Side-chain recognition between a minibinder and MoaD2

The target is molybdenum cofactor biosynthesis protein D2 (MoaD2, thiamineS) from Nesterenkonia: MSAETTVPDAGSTTTGAVTVRFYAGAAEAAGAEERQLPLSEGQGLDEFLSRLPELIAAPSLERVCSRSSFLVNGVRTKRETGALSPGDQLDVLPPFAGG

The starting design is an 88-residue minibinder: SLHNFVLAKMFSKKTVKLMRKVMNLIREVIKRDAPGASLEFQAGKRSLLAGIENVEEKVVEKIKRMVKGMGIPVAVMKFEPGDNFNNQ

The predicted pose of the binder on its target:
Amino acid sequence: MSAETTVPDAGSTTTGAVTVRFYAGAAEAAGAEERQLPLSEGQGLDEFLSRLPELIAAPSLERVCSRSSFLVNGVRTKRETGALSPGDQLDVLPPFAGG
Amino acid sequence: SLHNFVLAKMFSKKTVKLMRKVMNLIREVIKRDAPGASLEFQAGKRSLLAGIENVEEKVVEKIKRMVKGMGIPVAVMKFEPGDNFNNQ
């Protein structure tokens, strides 16, 4: 296939959705256990997480996410290097108490 | 609304029982298939998070399949060396 798939930059700011599931104390901060949320094309995990408290009107989620671990489609994923694609599931796992 | 209130109470009681059952099932798998593993739980209102250290991925996948469809969301996370959930 010789079609050059360039960046889809024409007229779309939301190119799909991600399922975000919040566990334990993260669900309390989010006010929900699961949300379907819009995803910008090629959005990094850090960028998505930075938008998340405003997207769902849950300002306390910023602090919770800063201390949380993440799974993308069940795979442990670092905030700084991760990325999300349409249809992904993101699990937000708050910190354990250490024991 | 009263309708939503009644449903929330019903799920809370049933969910607690189910959560305990799920935790016990996970404990049994760990004891049998990964006896050297460390296991921790965090429970929310309607969800369970299990963190496991010193465990093979195939055991984690077995646990995920066993708890799938039991009526509550369960996340299972394998800790790697150097992971610190509470390292603040």

The site combines a nonpolar surface, formed by target Tyr23, Leu71 and the stretch from Leu93 to Phe96, with the charged side chains of target Arg21, Glu33 and Arg76. The binder meets it with strands and loops. All structures and binding effects here are model predictions, not experimental findings. Each step alters the baseline, the best design so far, and its substitutions are kept only if the variant improves on it.

The first step changes binder Pro73 to Lys, Phe79 to Trp and Phe85 to Val. This binder is predicted to stick to the target less well than the baseline. The proline originally rests against target Arg21 and both phenylalanines against target Phe96, whereas the variant cannot be placed reliably. Charge repulsion and disturbed aromatic packing are both plausible causes.

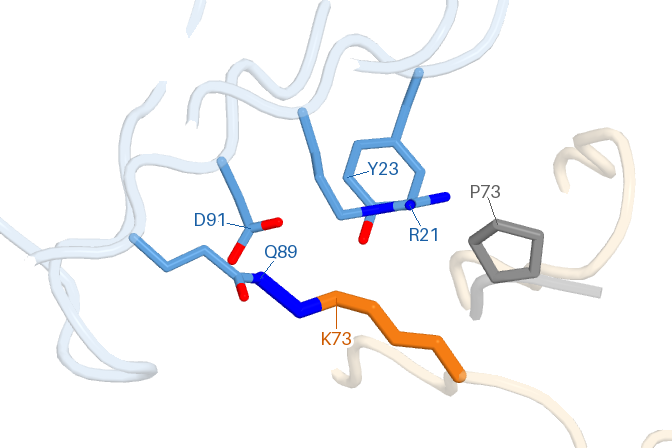
Pro73 to Lys near target Arg21 and Tyr23, with the old side chain gray, the new one orange and target residues blue. Each close-up shows one of several predicted models, with close polar atoms joined by dashes; only those that persist from model to model count as bonds in the text.

Substituting binder Leu49 to Phe, Pro73 to Asp and Met77 to Asp reduces predicted affinity. In the baseline, Leu49 lies against target Leu93, Pro94 and Phe96, and Met77 against target Ser69, Leu71, Arg76 and Leu93. No dependable complex emerges. Burying a carboxylate beside two leucines may be costly, although the three effects cannot be separated.

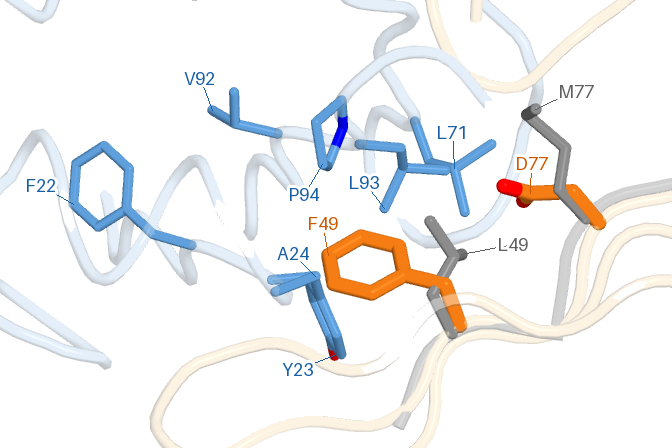
Leu49 to Phe and Met77 to Asp, overlaid on the earlier pose, near target Tyr23, Leu71 and Leu93.

The form with binder Gln42 to Ile and Gly51 to Arg performs worse than the baseline in the model. Gln42 hydrogen-bonds to the backbone of target Pro95, which an isoleucine side chain cannot do, and Gly51 only grazes target Phe96. Loss of that bond may contribute, but the variant's position is uncertain.

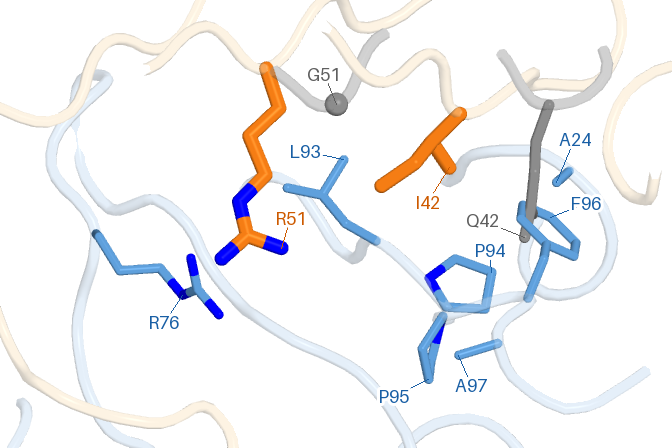
Gln42 to Ile and Gly51 to Arg near target Pro95 and Phe96.

The binder bearing Pro73 to Glu alone is expected to hold the target less well than the baseline. An acid next to target Arg21 suggests a salt bridge, yet no clear binding mode results. In this setting, the rigidity that proline gives the loop may be worth more than a complementary charge.

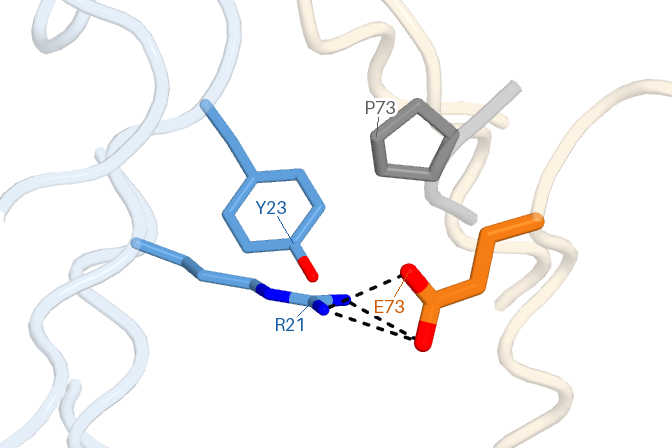
Pro73 to Glu near target Arg21 and Tyr23.

The binder's Leu49 to Ala substitution enhances predicted affinity. Alanine keeps the contacts with target Leu93 and Phe96 and exchanges target Pro94 for Tyr23. Binder Gln42 gains a hydrogen bond to the backbone of target Pro94, and binder Ala75 reaches target Leu93. The smaller side chain apparently lets neighboring strands settle closer in this orientation, and the variant becomes the baseline.

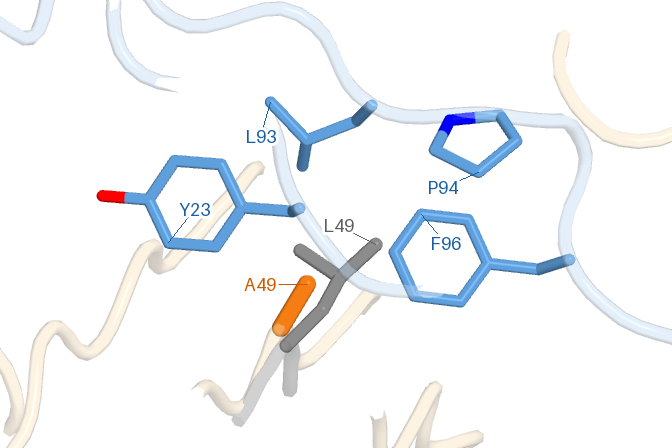
Leu49 to Ala among target Tyr23, Leu93, Pro94 and Phe96.

With binder Met10 to Arg and Gly51 to Lys, computed performance falls far below the baseline. Position 10 has no lasting target contact before or after. The lysine leans on target Phe96, but binder Gln42 loses its hydrogen bond and packing with target Pro94, which suggests a poor exchange.

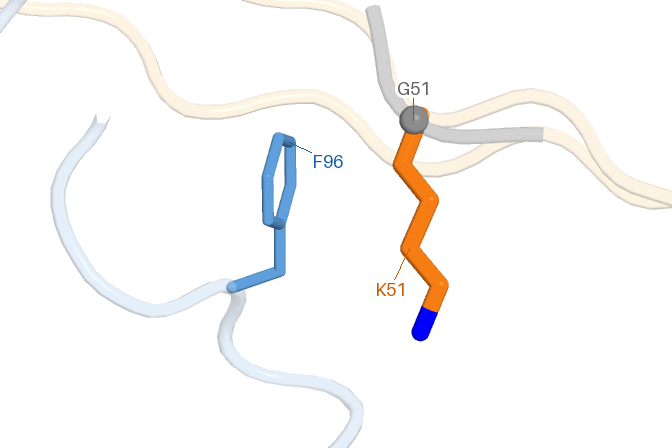
Gly51 to Lys beside target Phe96.

The binder bearing Gly51 to Lys and Pro73 to Glu is predicted to stick far less well than the baseline. Long charged side chains replace compact residues near target Phe96 and Arg21. The model finds no convincing arrangement, so contacts cannot show which is responsible.

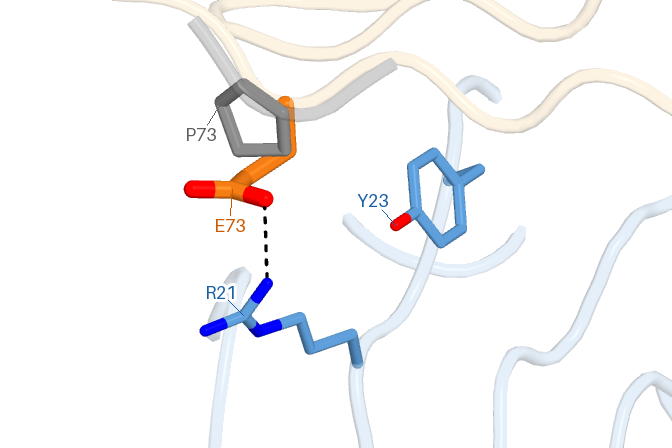
Pro73 to Glu beside target Arg21 and Tyr23.

Substituting binder Leu48 to Lys and Asn87 to Asp greatly reduces modelled affinity. Leu48 only brushes target Tyr23, Asn87 has no steady partner on the target, and the variant's placement is unresolved. The contacts do not explain the loss.

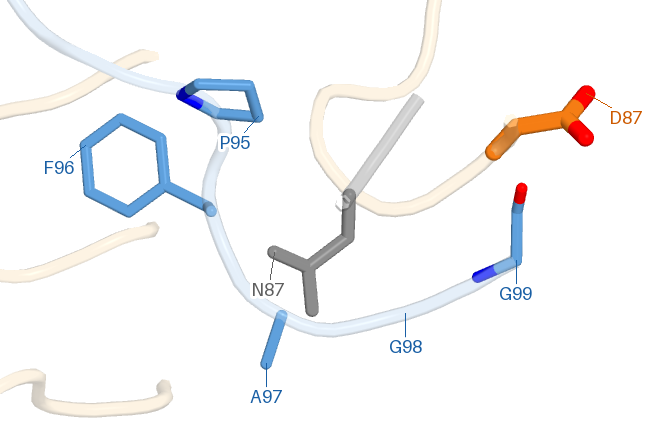
Asn87 to Asp, overlaid on the earlier pose, near target Pro95 through Gly99.

The form with binder Leu48 to Ile and Ala75 to Phe is predicted to perform far worse than the baseline. The methyl group of Ala75 fits against target Tyr23 and Leu93. The variant does not dock reliably, perhaps because a phenyl ring needs more room, although the change at position 48 may also count.

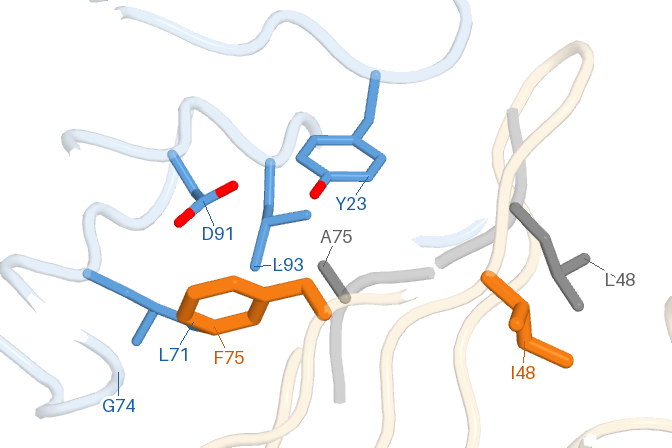
Ala75 to Phe and Leu48 to Ile near target Tyr23, Leu71 and Leu93.

The binder bearing Arg20 to Asp and Ala75 to His is expected to bind far more weakly than the baseline. Arg20 sits in a helix without steady target contact, while histidine brings a polar ring to the position facing target Tyr23 and Leu93. With no trustworthy complex to inspect, crowding remains an inference.

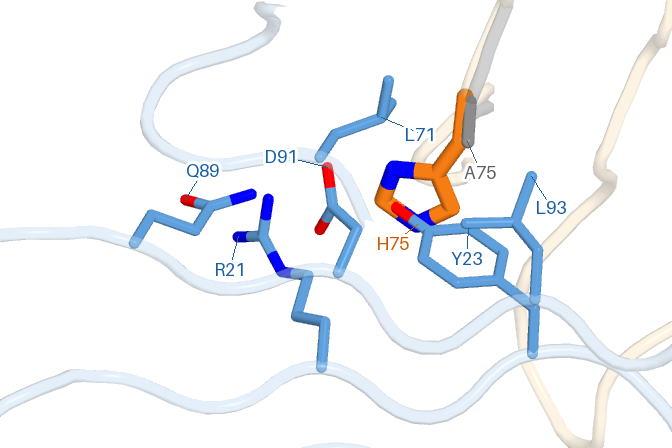
Ala75 to His, overlaid on the earlier pose, near target Tyr23, Asp91 and Leu93.

The single binder substitution Ala75 to Leu sharply reduces predicted affinity. Leucine is chemically suited to target Tyr23 and Leu93, yet the variant finds no settled orientation. This isolated change points to size as the likely constraint at position 75.

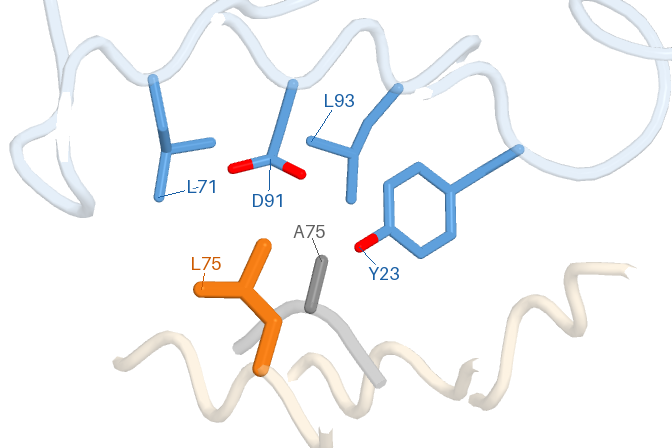
Ala75 to Leu near target Tyr23, Leu71 and Leu93.

The form with binder Gly44 to Leu and Asn84 to Asp performs far worse than the baseline in the model. Both are loop positions: Gly44 skims target Ala24, and Asn84 makes no persistent contact. The new complex is poorly defined. Contacts offer no explanation, though the loop may need glycine's conformational freedom.

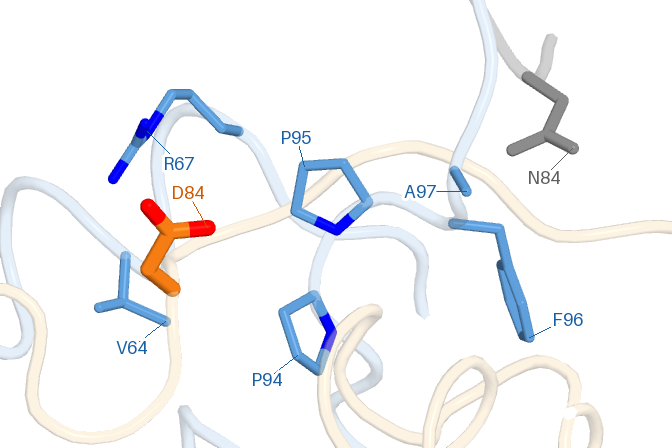
Asn84 to Asp, overlaid on the earlier pose, near target Arg67, Pro95 and Phe96.

The binder bearing Met77 to Gln and Phe85 to Met is predicted to stick about as well as the baseline. Glutamine still meets target Arg76 and Leu93 and hydrogen-bonds to Ser69, but gives up target Phe70 and Leu71. Binder Ala49 loses target Leu93, and position 85 loses a faint contact with target Gly98. The polar bond may offset the lost packing, and the baseline stands.

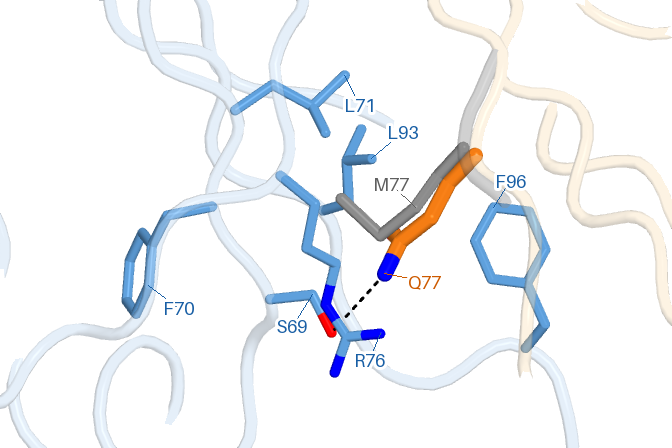
Met77 to Gln among target Ser69, Leu71, Arg76 and Leu93.

Substituting binder Phe79 to Trp and Phe85 to Trp reduces computed affinity. Both indole rings reach target Phe96, but position 79 exchanges target Arg76 for Gly98. Binder Ala49 and Met77 also part from target Leu93 and Phe70, respectively. Bulk in the loop may compromise the fit of the strands.

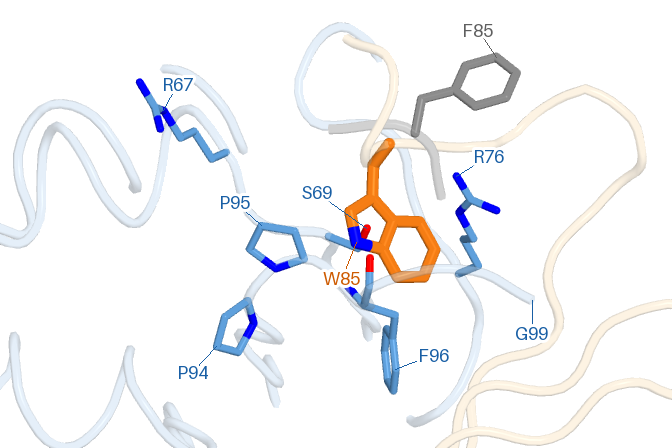
Phe85 to Trp near target Pro95, Phe96 and Gly99.

The form with binder Lys78 to Glu and Phe79 to Met is predicted to perform far better than the baseline. Position 78 keeps its backbone hydrogen bond to target Arg76. Met79 leaves that arginine but stays on target Phe96, which binder Met77 now reaches while losing target Phe70. An acid may suit the arginine's surroundings, and flexible methionine may fit better than a ring. Neither is tested alone, and both are carried forward.

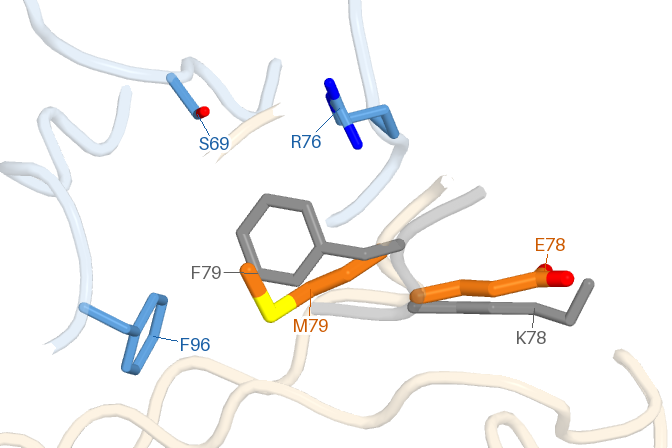
Phe79 to Met and Lys78 to Glu near target Ser69, Arg76 and Phe96.

The binder bearing Ala75 to Glu and Met79 to Phe is expected to hold the target far less well than the new baseline. Its bound position is indeterminate. Glutamate adds bulk and charge where alanine meets target Tyr23 and Leu93, and restoring Phe79 may compound the loss.

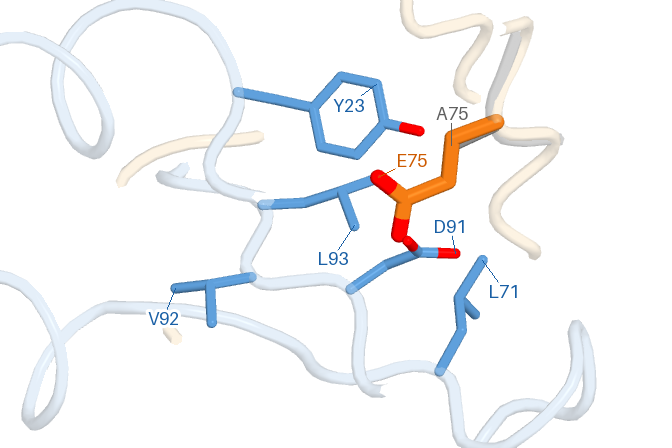
Ala75 to Glu, overlaid on the earlier pose, near target Tyr23, Asp91 and Leu93.

Substituting binder Lys9 to Ile and Ala49 to Leu enhances predicted affinity. The binder shifts, bringing in its first strand: Ala8 meets target Tyr23 and Leu93, and Met10 meets target Arg21, although Ile9 only grazes Tyr23. Leu49 keeps target Tyr23 and Phe96 and trades Leu93 for Ala24 and Pro94, both of which binder Gln42 relinquishes. The preferred size at position 49 thus seems to depend on how the binder sits. Both substitutions enter the baseline.

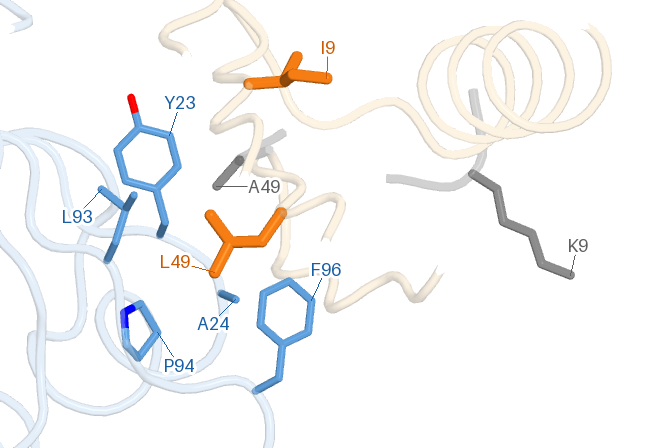
Ala49 to Leu and Lys9 to Ile near target Tyr23, Ala24, Pro94 and Phe96.

The form with binder Ala43 to Val, Gly51 to Lys and Pro73 to Glu outperforms the baseline in the model. Position 43 still just touches target Ala24, but Lys51 now lies against target Phe96 and Glu73 forms a salt bridge with target Arg21. Binder Gln42 regains its hydrogen bond to the backbone of target Pro95, while binder Leu49 and Glu80 pick up target Leu93 and Arg76, respectively. Lys51 and Glu73 fare badly together on an earlier baseline, so the intervening changes, or Val43, may be what accommodates them. All three are kept.

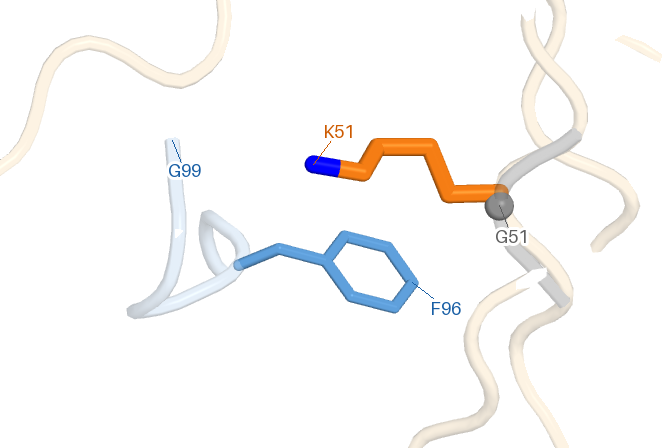
Gly51 to Lys near target Phe96 and Gly99.

This variant is the best overall, and is predicted to bind far better than the starting design: SLHNFVLAIMFSKKTVKLMRKVMNLIREVIKRDAPGASLEFQVGKRSLLAKIENVEEKVVEKIKRMVKGMGIEVAVMEMEPGDNFNNQ

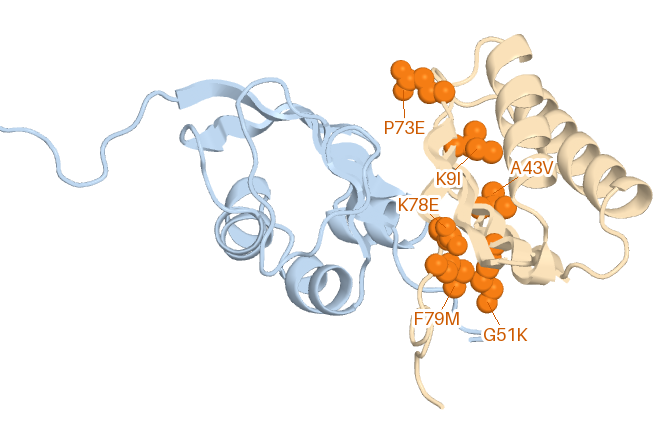
The final complex, with the target pale blue, the binder pale orange and side chains that differ from the start as orange spheres.

The predictions favor a binder whose strands cover target Tyr23, Leu93 and Phe96 with small or medium nonpolar side chains, here Val6, Ala8, Met10, Leu49 and Met77. Binder position 49 takes alanine or leucine according to context, and glutamine appears tolerable at 77. Binder Gln42 and Ser47 supply hydrogen bonds to the target backbone. Around this core, binder Glu73, Asp83, Glu80 and Arg46 pair with target Arg21, Arg76, Lys78 and Glu33, respectively.

The predictions also favor binder Glu78 together with Met79, and alanine at 75, where every variant with a larger residue fares far worse. They disfavor paired tryptophans at binder positions 79 and 85 and, less certainly, changes to Gly44 or Leu48. Binder Lys51 and Glu73 are favored only in the final combination, so a nearby partner on the target is not sufficient reason to add a charged side chain.